# Side-chain changes in a minibinder against a thioredoxin-like protein

The target is a thioredoxin-like fold domain-containing protein from Lachnospiraceae: MNLFNLWNKQTENSSNDNEFVNIVEGCELKNVTVVGSSCCKSGYNLYEQLKEIIKESNVAVKLTYTDSIEYASEYGIISKPAIVIDDKVIACNNGIDEKELKELLVC

The starting design is an 89-residue minibinder: SSVRRVEINFRDRRTGRTYRLRTRILYFREGGRPRMRLLEATLYDENGNEIPLSAEMLERLRRIAERSGGEHAFAREAYPEIIERLRRQ

Predicted complex (target, then binder):
């Protein structure tokens, strides 16, 4: 059994918390959280999109996906999916493009 | 206690190549203190091919996880150990 395939299959049908950490030597990590809902994949798809952007831009980020209702309530999040960067909520009603995201993540 | 899937991406500054360490980490409490334990670790190159980790390297990663205060500290300490190992091959 290929563990890589098992890893991917779990994320396709699960409302699990996942983390992606991109290490850049000499840089402090920014904390980014994607808040989705368990009833649709739009939040998880955004998380996967952000993961690829972070890898390409090589920014030091700890990226977390969660569909926790408790987490959303703590940050006053009503509209999902949403992005939280270092405790600042960014609404994604119209999505966020790669340029805007990179500007938010740059030191 | 809980198990979390943590994927760590890092770059070898000398070669520019990237690597991905996929882990499963158990978070639990021991005597009231939060602890973590590395359950699994698999290393991949940028093309998705598995790079075998020796039993010695796996044990080092386990020890790093057990003394780390969280996944960020684990990742920062594990990264140079893995890169040094890859350069010696």
């Amino acid at each position: 059994m290929n563990l890589f395939n098992l890893w991917n299959k779990q994320t396709e049908n699960s409302s699990n918390d996942n983390e992606f950490v991109n290490i850049v030597e000499g840089c402090e990590l920014k904390n980014v959280t994607v808040v989705g809902s368990s009833c649709c994949k739009s939040g998880y798809n955004l998380y996967e999109q952000l993961k690829e952007i972070i890898k390409e831009s090589n920014v030091a980020v700890k990226l977390t996906y969660t569909d926790s209702i408790e987490y959303a309530s703590e940050y006053g999040i009503i509209s999902k999916p949403a992005i939280v960067i270092d405790d600042k909520v960014i609404a994604c009603n119209n999505g966020i493009d790669e340029k805007e995201l990179k500007e938010l993540l740059v030191c | 206690s809980s198990v979390r899937r943590v994927e760590i991406n890092f770059r070898d500054r000398r070669t520019g190549r990237t690597y991905r360490l996929r882990t499963r980490i158990l978070y639990f409490r021991e005597g009231g203190r939060p602890r973590m334990r590395l359950l699994e670790a698999t290393l991949y190159d940028e093309n998705g091919n598995e790079i075998p980790l020796s039993a010695e390297m796996l044990e080092r990663l386990r020890r790093i996880a057990e003394r780390s205060g969280g996944e960020h500290a684990f990742a920062r300490e594990a990264y140079p150990e893995i890169i040094e190992r890859l350069r010696r091959q």

The binder's first strand pairs with the target's backbone at E19, V21 and I23. Its second helix lies against target I23, L29 and K62, while target E25, K51 and K55 add further charges around the site. All structures and binding effects described here are computed, not measured.

Each candidate is made from, and compared with, the current lead, the best design so far. Mutations are always in the binder and carry forward only when their candidate takes the lead.

## R5→P and V6→I

In the first strand, R5 touches target W7 and pairs with the backbone of target E19, which V6 also contacts. Predicted binding is greatly reduced, and no reliable complex emerges. Proline lacks an amide hydrogen and probably disrupts strand pairing, although V6→I may contribute.

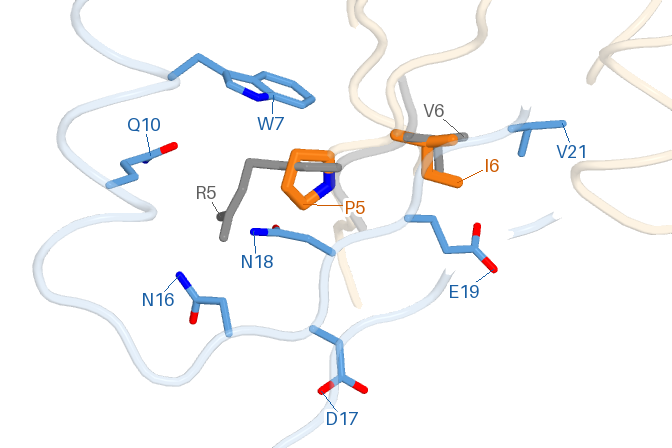
R5→P and V6→I overlaid on the earlier pose near target W7 and E19, with old side chains gray, new ones orange and target residues blue. Throughout, dashed lines are the polar contacts of just the one model drawn; only those that persist from model to model count as bonds in the text.

## E7→I and F10→V

E7 pairs with the target strand, rests against target F20 and forms a salt bridge with target K51; F10 grazes target N22 and I23. The mutations reduce predicted binding and leave the pose uncertain. Isoleucine's inability to form that bridge is one plausible cause.

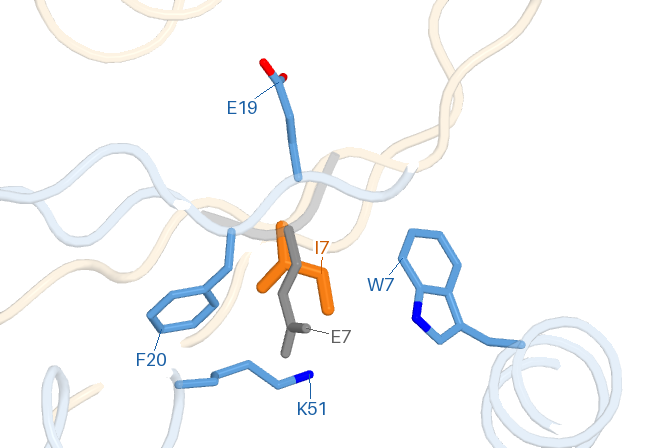
E7→I overlaid on the earlier pose near target F20 and K51.

## V6→R and E71→S

V6 and the second helix's E71 both touch target E19, and E71 bridges to target K62. Predicted binding is sharply reduced. Without a dependable pose, the contacts cannot show which mutation is responsible.

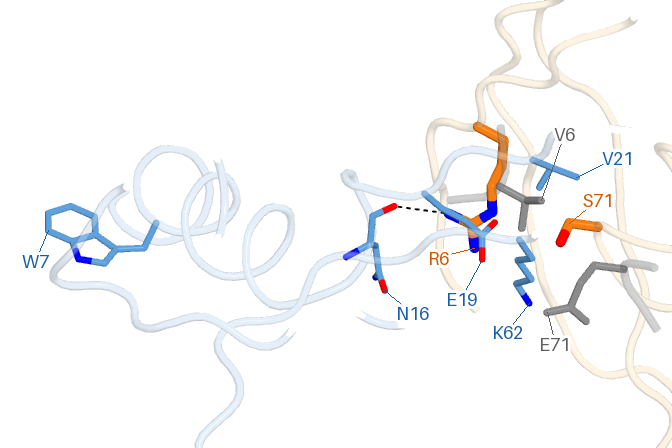
V6→R and E71→S with target E19, V21 and K62.

## E7→R and R24→L

E7 complements target K51, whereas R24, in the second strand, has no lasting target contact. This candidate has much reduced predicted binding and no convincing placement. Reversing the charge at position 7 likely turns attraction into repulsion.

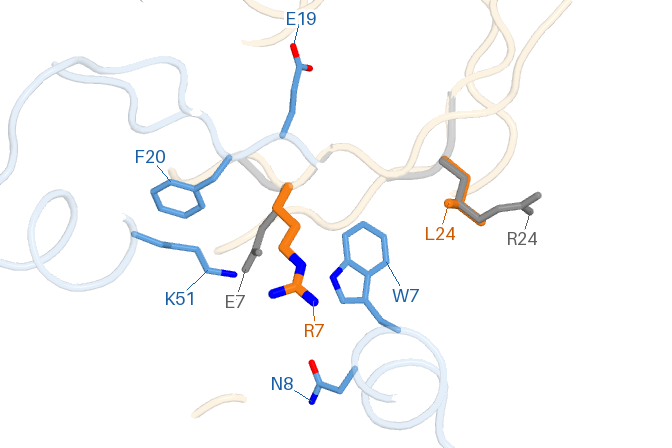
E7→R and R24→L overlaid on the earlier pose near target W7, F20 and K51.

## R4→K and R11→H

In the first strand, R4 forms a salt bridge with target E19 and R11 lies against target N58. Predicted binding is reduced. K4 keeps the bridge and touches target D17, but H11 disengages and binder Y79 leaves target E25. These losses may outweigh a new backbone bond from binder R5 to target D17.

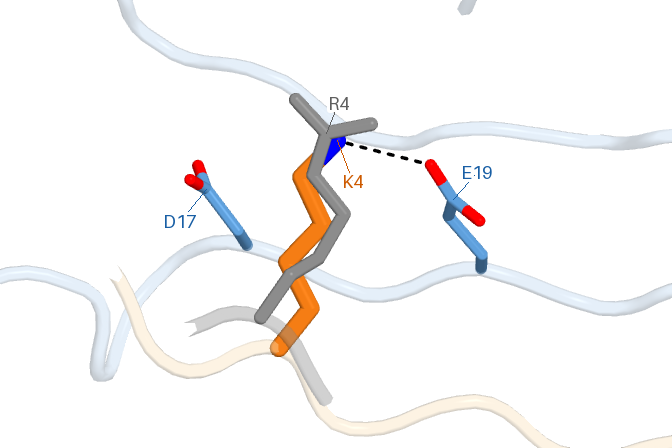
R4→K beside target D17 and E19.

## H72→E and Y79→F

On the second helix, H72 contacts target L29, and Y79 contacts target I23 and E25. Predicted binding is greatly improved, making this the current lead. E72 still meets target L29, and F79 retains only target I23. Binder R76 now rests on target I23 and hydrogen-bonds to the backbone of target C27. Glutamate may orient this arginine from one helical turn away, though neither mutation is tested alone.

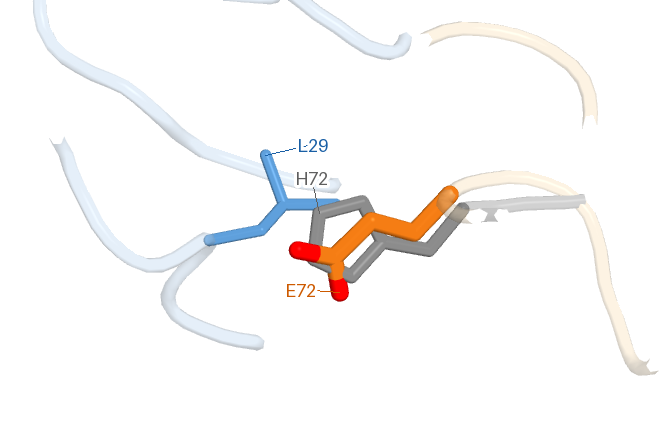
H72→E beside target L29, with the old binder overlaid on the new pose.

## N9→L and F79→Q

N9 touches target F20, hydrogen-bonds to target N22 and pairs with the backbone of target V21 and I23; F79 also touches that isoleucine. The pair improves predicted binding and is carried forward. L9 loses the bonds to target N22 and I23 but reaches target K55, while Q79 only brushes target I23. Binder R11 gains a bond to the backbone of target K55, which may help despite binder R20 approaching the like charge of target K51.

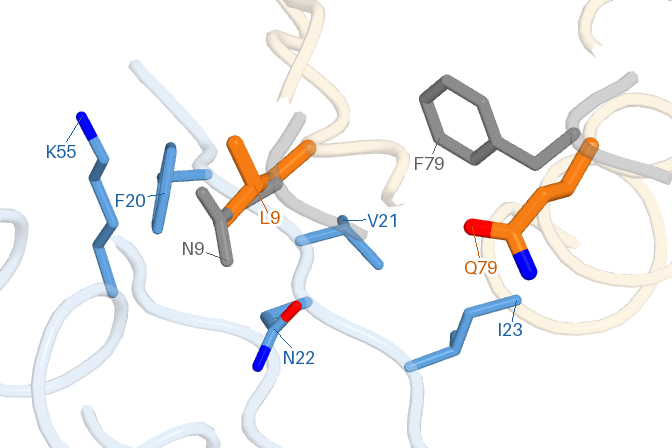
N9→L and F79→Q with target F20, N22, I23 and K55.

## R11→K and R20→K

R11 hydrogen-bonds to target N58 and the backbone of target K55; R20, in the second strand, sits near target K51 and K55. Although charge is conserved, predicted binding is strongly reduced. K11 scarcely reaches target N58, and K20 makes no consistent contact. Arginine's reach and multiple hydrogen-bond donors may matter more here than charge.

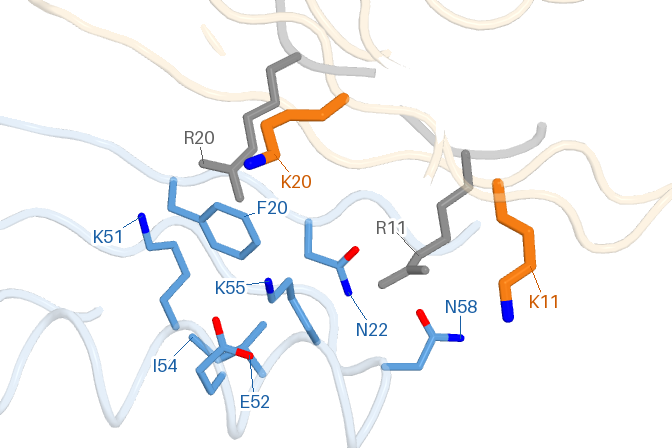
R11→K and R20→K near target K51, K55 and N58.

## R4→Y and E7→F

R4 and E7 form salt bridges with target E19 and K51, respectively. Predicted binding is greatly reduced, with no trustworthy pose. Neutral aromatic rings can replace neither charge pair, which probably explains the loss.

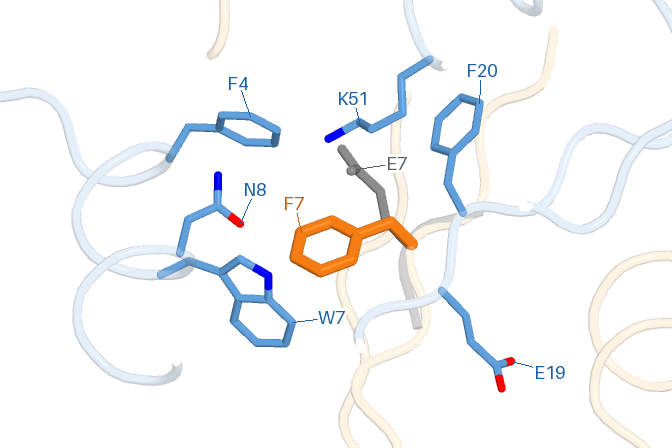
E7→F overlaid on the earlier pose near target F20 and K51.

## R5→L and E71→D

In the current lead, R5 touches target W7 and T11 and hydrogen-bonds to target N18 and the backbone of target N16. E71 bridges to target K62. The result is much reduced predicted binding. D71 preserves its bridge, but L5 keeps only backbone pairing with target E19, suggesting that the arginine's lost contacts are costly.

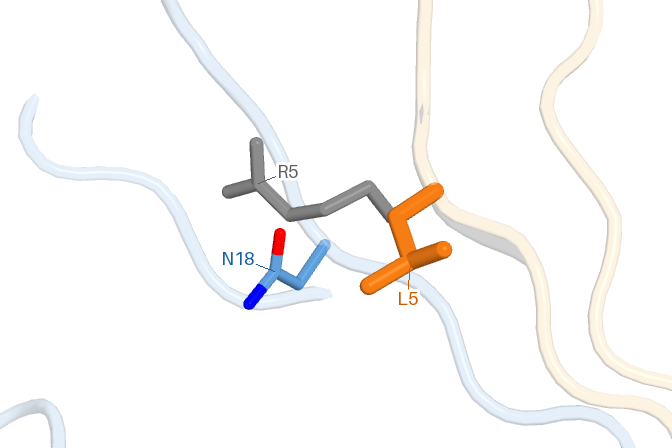
R5→L beside target N18, with the old binder overlaid on the new pose.

## E7→F and E72→H

E7 engages target F20 and K51, and E72 lies against target L29. Predicted binding is severely reduced, and the binder cannot be placed with confidence. Losing the salt bridge at position 7 likely hurts, as may restoring histidine at 72.

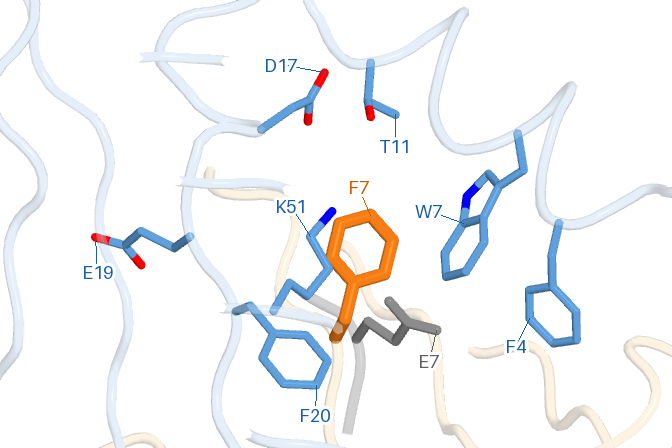
E7→F with target W7, F20 and K51.

## R5→M and R76→I

The R5 side chain reaches target W7, T11, N16 and N18, while R76 links the second helix to target I23 and C27. These mutations greatly reduce predicted binding. M5 retains only strand pairing, and I76 just skims target I23. Neither nonpolar side chain can donate hydrogen bonds, so both may contribute.

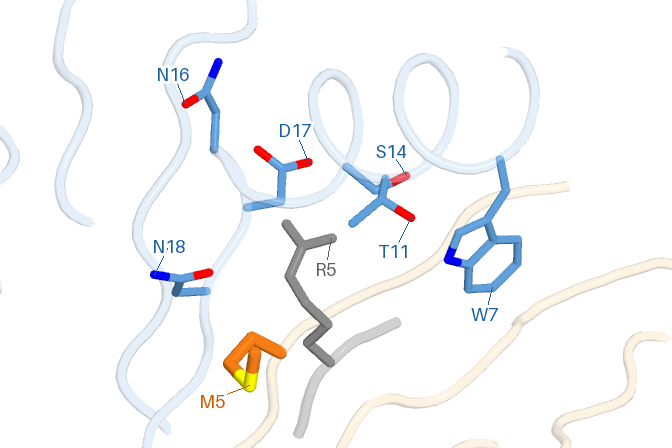
R5→M near target W7, T11, N16 and N18.

## I8→M and L9→N

In the first strand, I8 touches target V21, and L9 touches target F20, N22 and K55. Predicted binding is essentially unchanged, so the current lead stays. M8 has little contact with target V21, while N9 keeps the packing and regains a hydrogen bond to target N22. The effects may cancel, or both may be small.

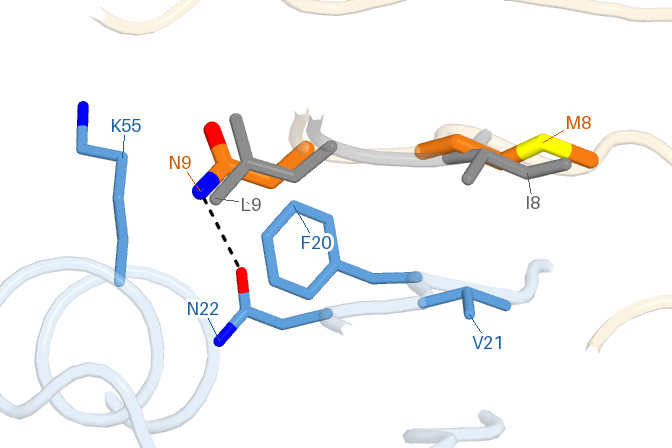
I8→M and L9→N with target F20, V21, N22 and K55.

## R5→H and R11→E

R5 hydrogen-bonds to target N16 and N18, and R11 to target K55 and N58. Replacing both leaves predicted binding sharply reduced. H5 holds only its backbone bond, and E11 has no stable partner. The strand appears to lose side-chain support at both ends.

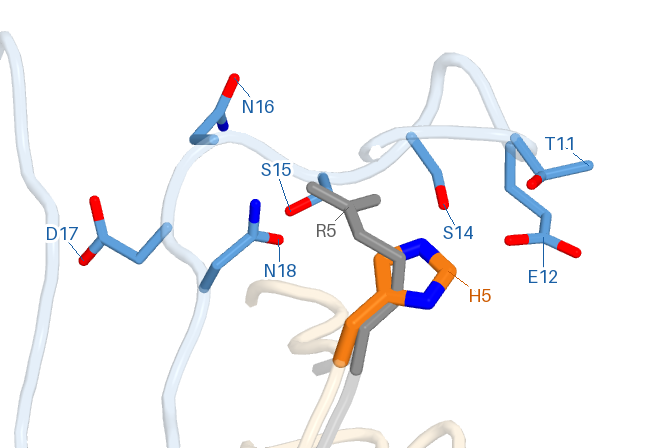
R5→H near target T11, N16 and N18.

## T23→V and R76→A

Binder T23, in the second strand, grazes target W7; R76 contacts target I23 and C27. Predicted binding is greatly reduced. Neither replacement maintains contact with the target. Removing arginine's packing and hydrogen bond is the likelier cause, since threonine offered so little contact.

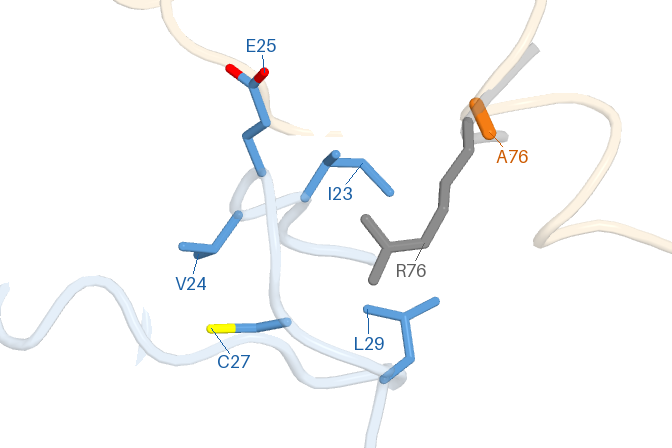
R76→A with target I23, C27 and L29.

## R4→D and E72→K

R4 bridges to target E19, and E72 touches target L29. The two charge reversals strongly reduce predicted binding and yield no credible pose. D4 probably repels target E19, while K72 could disturb the neighbouring binder R76.

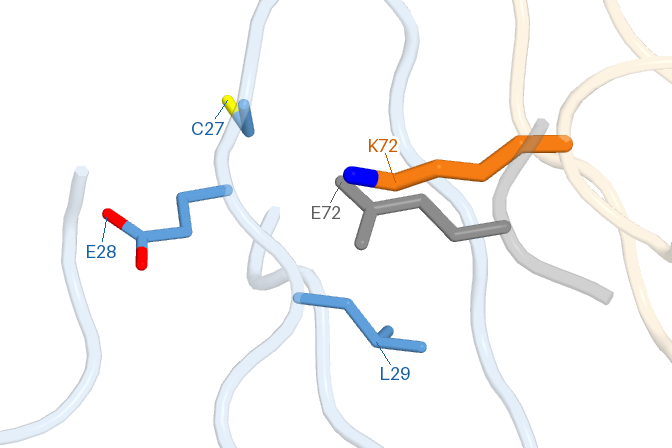
E72→K beside target C27, E28 and L29.

## L9→Q and E71→S

L9 lies against target F20, N22 and K55. E71 attracts target K62 but sits close to negatively charged target E19. Predicted binding is improved, and this candidate becomes the current lead.

Q9 gives up target K55 but hydrogen-bonds to target N22 and restores backbone pairing with target I23. S71 hydrogen-bonds to both target E19 and K62, plausibly relieving repulsion. Binder R4 adds a salt bridge to target D17, although binder R11 loses its bond to target K55. The earlier loss with E71→S may therefore reflect V6→R or the different starting sequence.

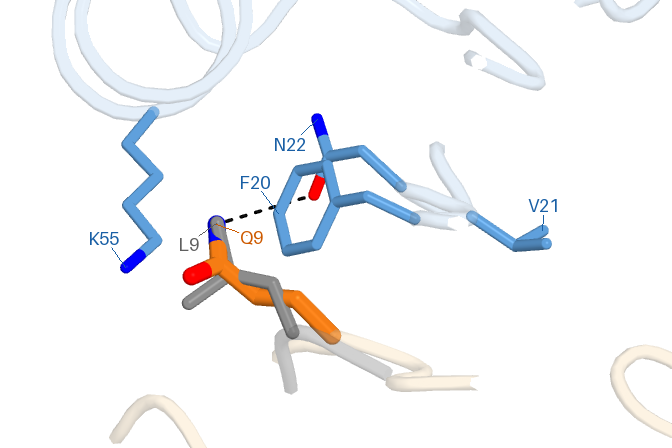
L9→Q with target F20, V21, N22 and K55.

## R5→T and Q79→H

R5 now makes only a backbone bond with target E19, and Q79 lightly touches target I23 and E25. With predicted binding about unchanged, neither mutation is kept. T5 preserves the pairing. H79 hydrogen-bonds to target E25, but binder R13 loses its salt bridge there, possibly an even trade.

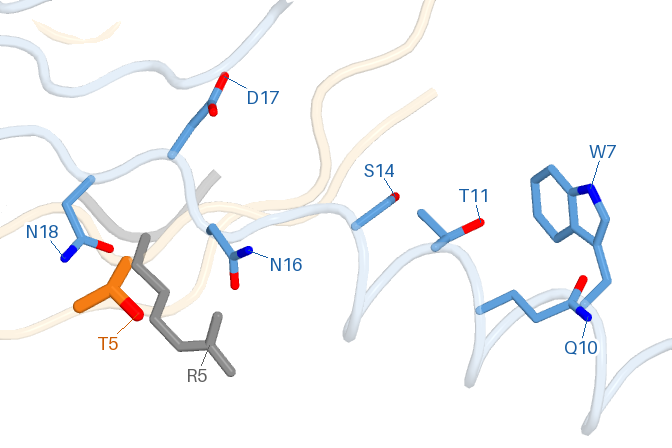
R5→T near target W7, N16 and N18.

## R5→N and R13→Y

R5 pairs with target E19, while R13, in a loop, bridges to target E25. Predicted binding is effectively unchanged, and the current lead stands. N5 keeps the pairing and adds packing and a hydrogen bond to target W7 through that residue's backbone. Y13 touches target E25 without a salt bridge, a loss that N5 may offset.

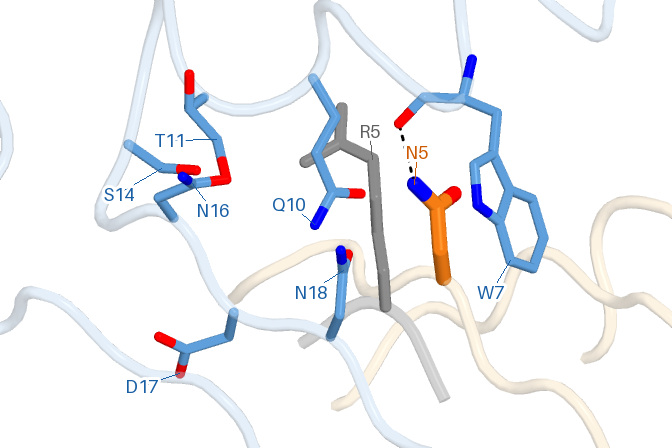
R5→N with target W7, T11 and N18.

## What the target asks of a binder

The best design overall comes from the L9→Q and E71→S candidate: SSVRRVEIQFRDRRTGRTYRLRTRILYFREGGRPRMRLLEATLYDENGNEIPLSAEMLERLRRIAERSGGSEAFAREAQPEIIERLRRQ

It differs from the start by N9→Q, E71→S, H72→E and Y79→Q. Its predicted binding is greatly improved, and its interface is modelled with confidence.

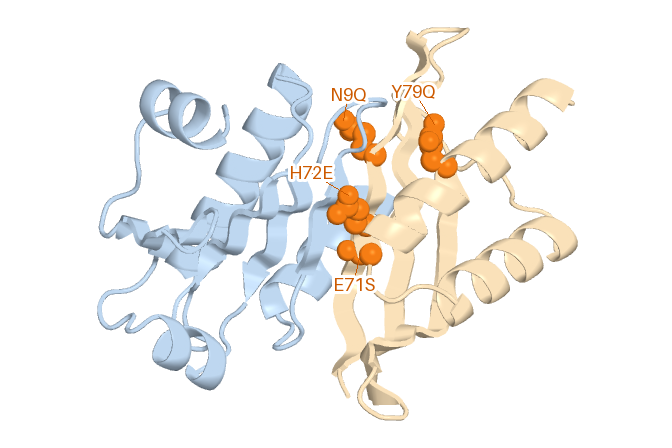
The final complex, with the target pale blue, the binder pale orange and side chains that differ from the start as orange spheres.

The predictions favor a binder strand paired with target E19, V21 and I23 and supported by complementary charges: R4 for target D17 and E19, and E7 for target K51. At position 9, glutamine combines packing with a hydrogen bond to target N22, though asparagine and leucine are also accommodated.

On the second helix, they favor small, polar S71 between target E19 and K62, E72 against target L29, and long, hydrogen-bonding R76 reaching across target I23 to the backbone of target C27. Binder positions 13 and 79 appear more permissive. Because the mutations come in pairs, these individual preferences remain inferences.

The predictions argue against proline in the pairing strand, replacing E7, reversing charge at 4 or 72, and shortening R11 or R76. Position 5 depends on context: candidates replacing its arginine fare poorly where that side chain engages the target, but hold level where only its backbone does.